How can a small protein grip a surface that mixes oily and aromatic side chains with acidic ones, many of them on loops? It must cover the greasy patches while giving nearby charges suitable partners. That is the problem posed by this site on a DUF4178 domain-containing protein from Actinomycetes, possibly shown here as a single domain.

Target: MWDYGVSGYSPVWLTGRSAVTAAHGRRLAMLEGRRLTRALLVWDLDDDVWFADGLVLLDFEGEQVEIVHTKFDEVSITWNTVDPAQPVDWGEEFRLAWRDGVPGELAVLEGQRLRAVELLEWVGEDMAQGMVALSFVFPNGRVTIYNALDENGLEFGPPDHRYIRQRLGA

Starting minibinder: GFDFHPDNPLREALLNAHKAFYEIYDDNPDLSDEEKAEEFLAKAEEFIEEMKEETDASPEDKEELAEEFDEEMEKKYFRLMKKYLQ

Co-folded model of the target and the binder:
């Protein structure tokens, strides 16, 4: 409903691996082989830290996937609706901007060709059970965007063993 | 962002506080923002007290956890209001 302070953005909330696969599985799989040309995060300018409530944007040679997690287990995946040249507006209390090249673990993925996209389903015994993370696998690294309790999390290491992993397009 | 690690002693209290926020937001469209905030604060106090009872820690460490919870939820409540109230 709310646009996350991003003009023209409209989240489409999905729950569960089947729903995400049905809605986005083919398009995510078609990213394989494309170079990651830009990875953008929303940055809190006052505190100089990642603003994890904001969207994560990954641009694969003109195909931009736009990801945000909410509540315990909901994810929105949209494509090419966000123009990062436009401001992020959460009101006067927040000084926010798009940032490319941060953190360093995300920066080192830019320029690499995507090897695979995996959906990861959390099966740990808690209220987040069933949440679906997106993992983008590269020759030299990976990034997983997961639900970190009504905001995005970023993980660059191997996925936790409590995820069920599904490679898309197999 | 918040380190939502399974071993974080605040994890369960934070999960419960968020659940309470969503329930108050969803179930009470007629309450004012102030009434919703009051109901939320009462529930959050319940969760931190339950966490203190369930945590094997010194009284000083429990108070520190309670302060961290209060700080986190104060910041988070404002962001939750932006997303879900209006």
């Amino acid at each position: 409903m709310w646009d996350y302070g991003v003009s023209g953005y409209s989240p489409v909330w999905l729950t569960g691996r089947s729903a995400v696969t049905a809605a986005h599985g083919r398009r995510l799989a078609m990213l394989e082989g494309r170079r990651l040309t830009r990875a953008l995060l929303v940055w809190d300018l006052d505190d100089d830290v990642w603003f994890a409530d904001g969207l994560v944007l990954l641009d694969f040679e003109g195909e931009q996937v736009e990801i945000v997690h909410t509540k315990f287990d909901e994810v929105s995946i949209t494509w090419n609706t966000v123009d990062p040249a436009q401001p992020v507006d959460w009101g006067e209390e927040f000084r926010l901007a798009w940032r490319d090249g941060v953190p360093g673990e995300l920066a080192v993925l830019e320029g690499q060709r995507l090897r695979a996209v995996e959906l990861l389903e959390w099966v740990g015994e808690d209220m987040a059970q069933g949440m679906v993370a997106l993992s983008f696998v590269f020759p030299n690294g990976r990034v997983t965007i997961y639900n970190a309790l009504d905001e995005n999390g970023l993980e660059f290491g191997p996925p936790d063993h409590r995820y069920i992993r599904q490679r898309l397009g197999a | 962002g918040f380190d939502f690690h399974p071993d974080n002693p605040l994890r369960e209290a934070l999960l419960n506080a968020h659940k309470a926020f969503y329930e108050i937001y969803d179930d009470n469209p007629d309450l004012s923002d102030e009434e919703k905030a009051e109901e939320f604060l009462a529930k959050a106090e319940e969760f931190i007290e339950e966490m203190k009872e369930e945590t094997d820690a010194s009284p000083e460490d429990k108070e520190e956890l309670a302060e961290e919870f209060d700080e986190e939820m104060e910041k988070k409540y404002f962001r939750l209001m932006k997303k879900y109230l209006q």

All structures and binding outcomes below are computational predictions, not experimental measurements. Mutations are always in the binder, and the baseline is the best design so far.

## Trial 1

Q: What comes of lysine in place of Phe4 in the opening loop, with tyrosine in place of Phe78 and serine in place of Lys83 in helix 3?

A: The set is expected to hurt. The pose shifts, and positions 4 and 78 lose their hydrophobic contacts. Serine cannot reproduce Lys83's salt bridges to the target's Asp53 and Asp150. Any of these losses could contribute.

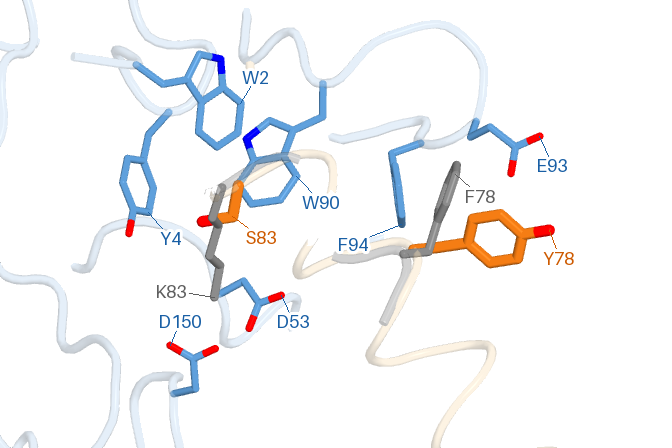
Serine in place of Lys83 and tyrosine in place of Phe78 near the target's Asp53, Phe94 and Asp150, with old side chains gray, new ones orange and target residues blue. In every panel, a dashed line is a polar contact in that particular model; the description keeps to bonds found in a majority of the models.

## Trial 2

Q: How about alanine in place of Lys19 (helix 1), phenylalanine in place of Leu41 (helix 2) and isoleucine in place of Ala57 (a loop)?

A: This design comes out ahead in the prediction and becomes the baseline. Lys19 lay against the target's Phe72 and Met127; alanine keeps Phe72. Removing a charge beside oily residues may help, but the other mutations, though off the interface, could share the credit.

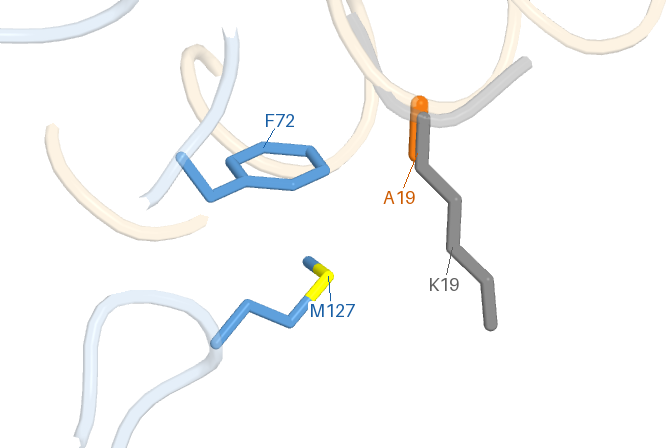
Alanine in place of Lys19 beside the target's Phe72 and Met127.

## Trial 3

Q: What follows from isoleucine in place of Phe4, plus asparagine in place of Arg79 and glutamate in place of Tyr84, both in helix 3?

A: Together they are predicted to be harmless, but are not kept. Isoleucine preserves hydrophobic contact with the target's Ala148 and Leu149. Asparagine trades arginine's salt bridges for a hydrogen bond to the target's Asp53, while Glu84 makes no lasting contact.

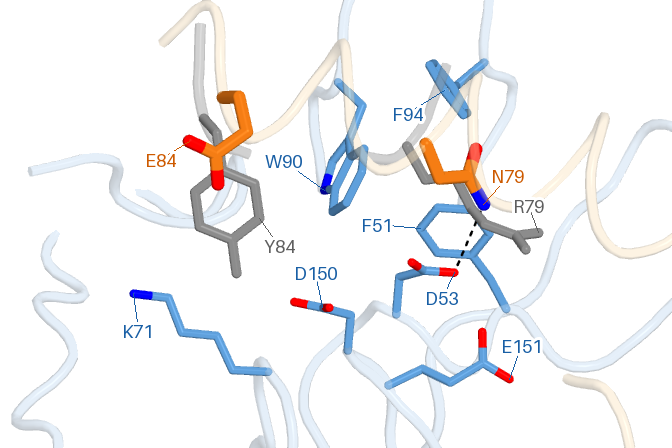
Asparagine in place of Arg79 and glutamate in place of Tyr84 near the target's Asp53, Lys71 and Asp150.

## Trial 4

Q: Does tyrosine in place of Phe47, in helix 2, matter?

A: The calculation shows no preference, so the baseline stands. Neither ring engages the target.

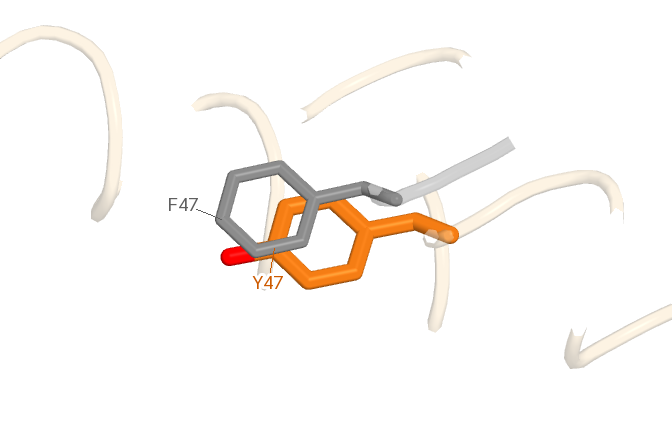
Tyrosine in place of Phe47, with no target residue nearby.

## Trial 5

Q: What about reversing a charge in helix 2, with arginine in place of Glu45?

A: It ties in silico and is dropped. Neither side chain holds the target, though a backbone hydrogen bond appears between binder Gly1 and target Trp50.

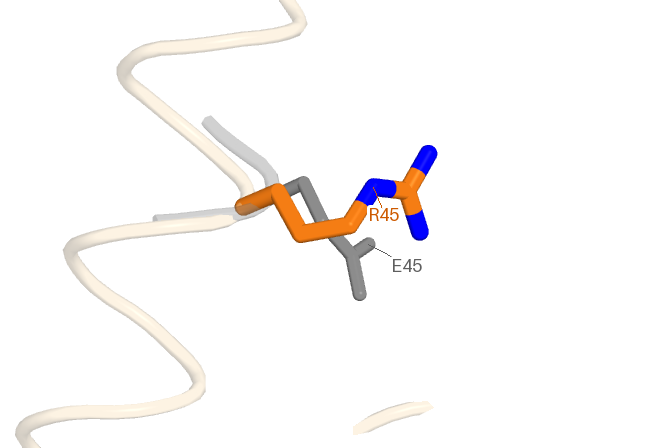
Arginine in place of Glu45, with no target residue nearby.

## Trial 6

Q: How does tryptophan in place of Phe4 fare, alongside glutamate in place of Leu14 and methionine in place of Tyr22 in helix 1?

A: The design underperforms badly in silico. Tryptophan touches more target residues, but methionine loses Tyr22's contacts with the target's Lys71, Phe72 and Asp150. Glu14 remains peripheral. Binder Pro6 and Asp7 also lose partners, suggesting the bulkier ring disturbs their loop.

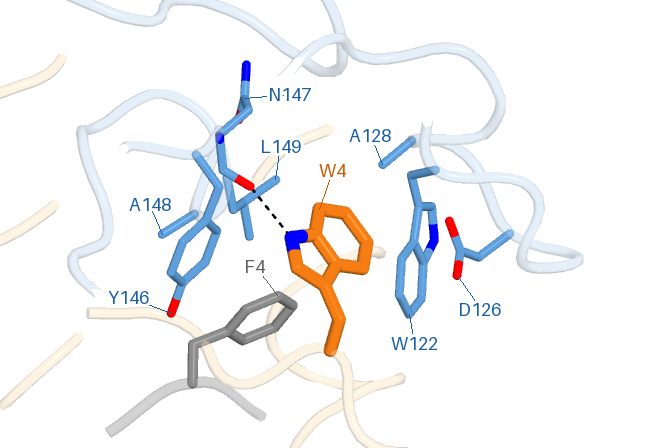
Tryptophan in place of Phe4 near the target's Tyr146, Asn147 and Leu149, with the old binder laid onto the new pose.

## Trial 7

Q: What does glutamate in place of Tyr84 do alone?

A: It comes out level in the prediction and is not kept. Tyrosine's hydrogen bonds to the target's Thr70 and Asp150 disappear, while binder His18 gains one to Asp150. However well connected, Tyr84 appears dispensable.

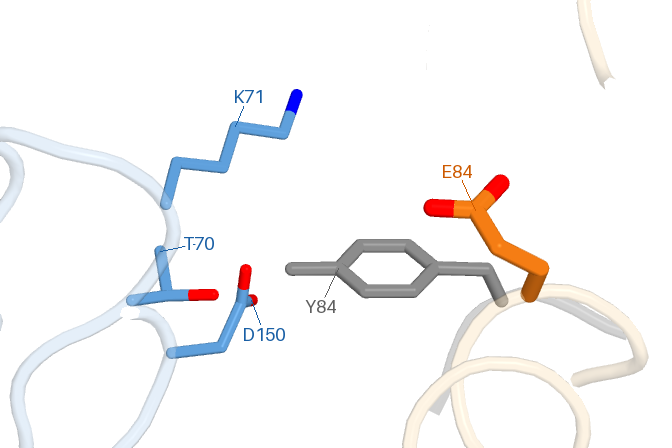
Glutamate in place of Tyr84 near the target's Thr70, Lys71 and Asp150.

## Trial 8

Q: What happens with valine in place of loop residue Asp7, and leucine in place of Lys76 and phenylalanine in place of Leu80 in helix 3?

A: The calculation strongly disfavors them. Asp7 paired with the target's Arg162, Lys76 with its Glu151 and Leu149 backbone, and Leu80 touched its Asp150. No replacement keeps these contacts. Nonpolar side chains cannot form salt bridges, which plausibly explains part of the cost.

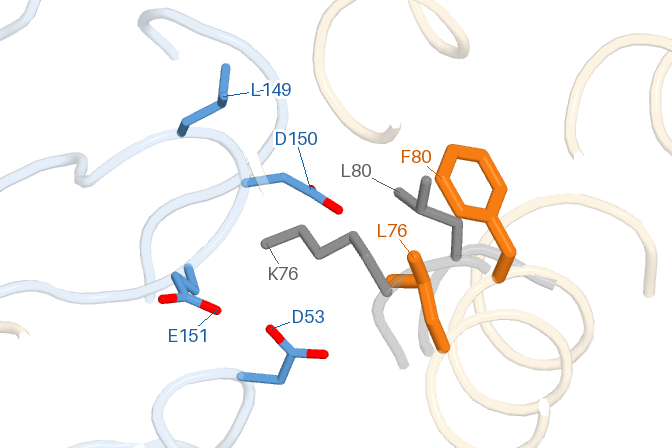
Leucine in place of Lys76 and phenylalanine in place of Leu80 near the target's Leu149, Asp150 and Glu151.

## Trial 9

Q: How about alanine in place of Pro6 (opening loop), tyrosine in place of Asn16 (helix 1) and arginine in place of Lys83?

A: They are expected to make little difference, and the baseline stays. Arginine, still positive, preserves the bridges to the target's Asp53 and Asp150. Tyr16 leans on the target's Met127. Alanine gives up proline's contact with the target's Trp122, which binder Phe4 now reaches.

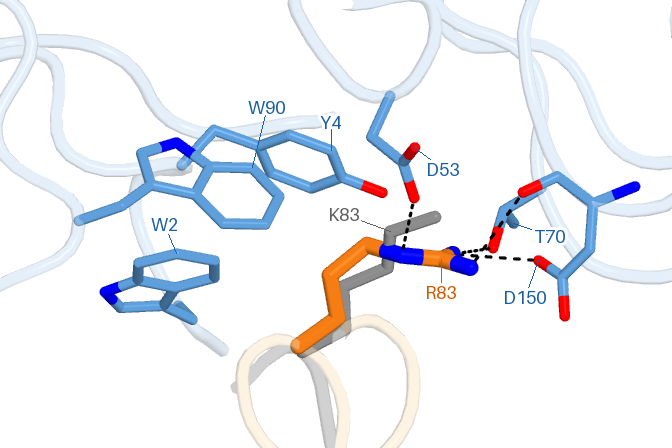
Arginine in place of Lys83 among the target's Trp2, Asp53, Trp90 and Asp150.

## Trial 10

Q: What comes of methionine in place of Phe2 and tyrosine in place of Asp7 in the opening loop, with asparagine in place of Leu15 in helix 1?

A: They are predicted to be very harmful. The pose moves, Met2 finds no partner, and Asp7's salt bridge goes. Leu15 covered the target's Phe72, Asp126, Met127 and Leu149; asparagine retains only Leu149. A polar amide probably suits this largely oily patch poorly.

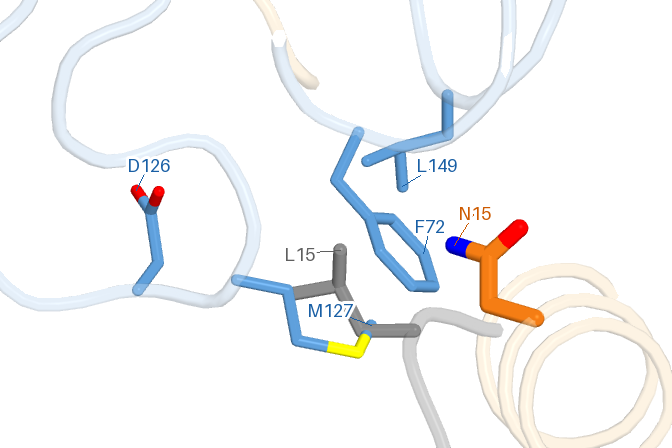
Asparagine in place of Leu15 near the target's Phe72, Met127 and Leu149.

## Trial 11

Q: And methionine in place of Leu15, phenylalanine in place of Tyr22 and glycine in place of Tyr84?

A: The set is predicted to be neutral and is left behind. Methionine covers leucine's patch, and phenylalanine stays against the target's Lys71 and Phe72. Both tyrosines' hydrogen bonds vanish, suggesting that nonpolar coverage matters more here.

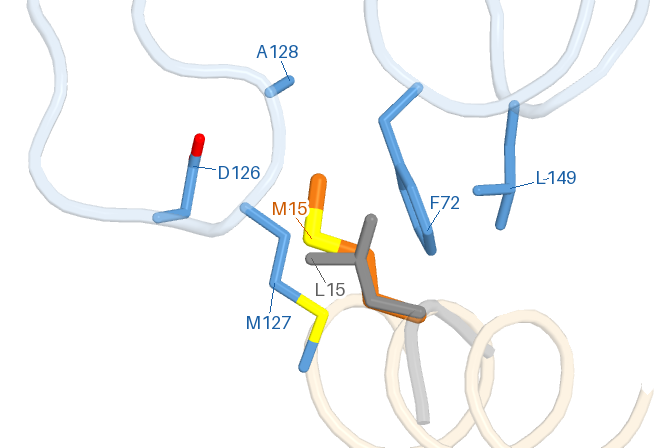
Methionine in place of Leu15 near the target's Phe72, Met127 and Leu149.

## Trial 12

Q: What happens in the opening loop with serine in place of Gly1, isoleucine in place of Phe2 and glutamine in place of Pro6?

A: The calculation favors this design, making it the baseline. Serine hydrogen-bonds to the target's Glu151, Ile2 grazes its Leu149, and Gln6 loses proline's contacts. Binder Phe4 gains the target's Trp122, Ala128 and Met131, but did so in trial 9 too, so that alone cannot explain the gain.

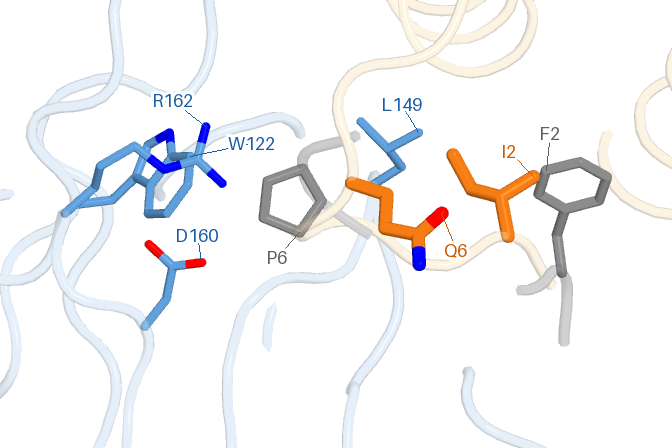
Glutamine in place of Pro6 and isoleucine in place of Phe2 near the target's Trp122, Leu149 and Arg162.

## Trial 13

Q: What does arginine in place of Leu14 do in helix 1?

A: It outperforms the baseline in silico and is carried forward. Both side chains merely brush the target's Leu149, so the benefit may be indirect. Binder His18 gains a hydrogen bond to that residue's backbone, and binder Phe78 meets the target's Glu93 and Phe94.

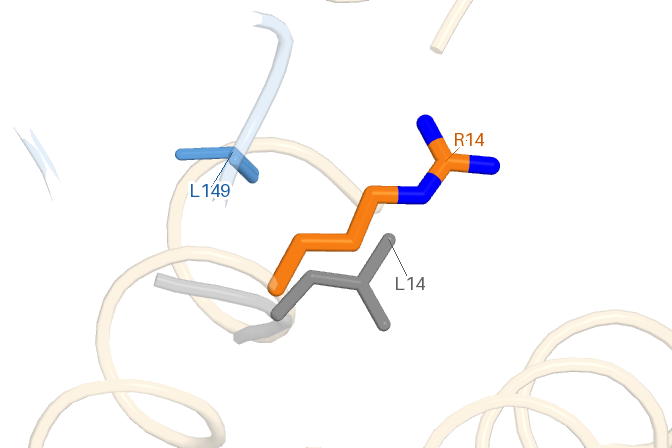
Arginine in place of Leu14 beside the target's Leu149.

## Trial 14

Q: What does arginine in place of Tyr22 do in the same helix?

A: It comes out behind in the prediction. Arginine forms a salt bridge with the target's Asp150 but loses contact with its Phe72. Since phenylalanine was tolerated here, a ring seems more valuable than a charge.

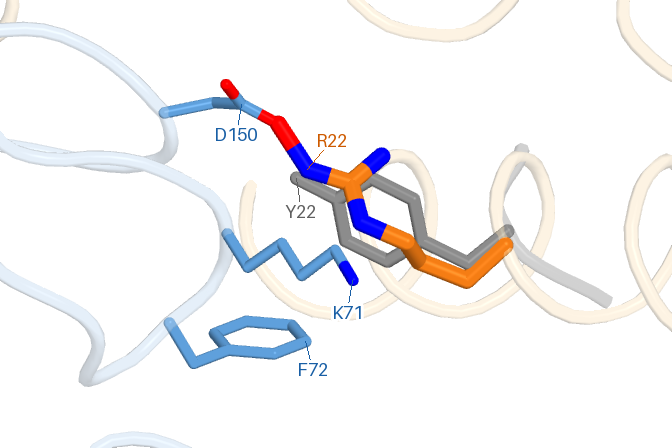
Arginine in place of Tyr22 near the target's Lys71, Phe72 and Asp150.

## Trial 15

Q: How do tryptophan in place of Phe4, methionine in place of neighboring His5 and histidine in place of Lys76 fare?

A: They are expected to hurt greatly. Tryptophan loses the target's Trp122, Met131 and Tyr146. Methionine lacks His5's hydrogen bonds to the target's Arg162 and Tyr163. Shorter, mostly neutral histidine drops Lys76's salt bridge and hydrogen bonds. The blame cannot be apportioned.

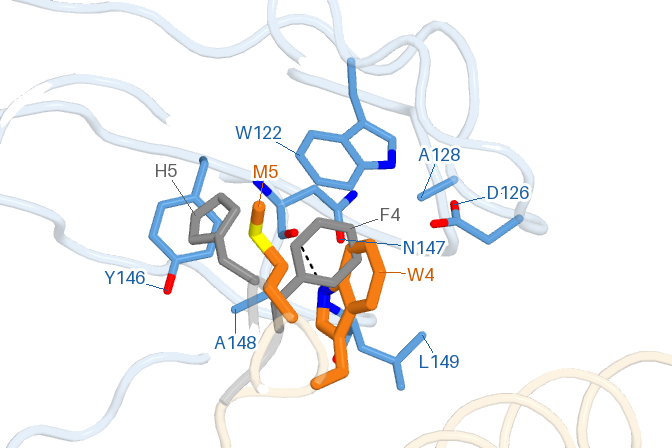
Tryptophan in place of Phe4 and methionine in place of His5 near the target's Trp122, Tyr146 and Leu149.

## What this target wants

The best design carries the mutations of trials 2, 12 and 13. It comes out far ahead of the start in the prediction, with a confidently modelled interface.

Final design: SIDFHQDNPLREARLNAHAAFYEIYDDNPDLSDEEKAEEFFAKAEEFIEEMKEETDISPEDKEELAEEFDEEMEKKYFRLMKKYLQ

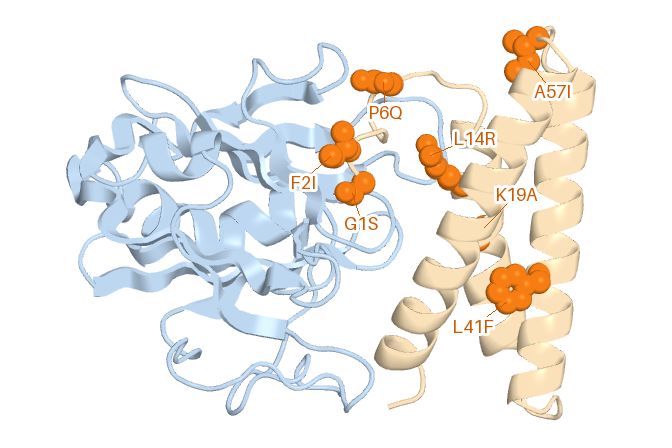
The final complex, with the target pale blue, the binder pale orange and side chains that differ from the start as orange spheres.

In the binder's opening loop, the predictions favor phenylalanine at 4, with isoleucine tolerated, and keeping His5 beside the target's Tyr163. Along helix 1, they favor leucine or methionine at 15, alanine at 19 and an aromatic ring at 22, all around the target's Phe72, with arginine at peripheral position 14. In helix 3, they favor Lys76 and a positive residue at 83, facing the target's Asp53, Asp150 and Glu151. Binder Arg79 and Tyr84 appear replaceable.

The calculations argue against arginine at 22. They also caution against tryptophan or lysine at 4, asparagine at 15, and removing the charges at 7, 76 or 83, although those mutations were tested only in combination.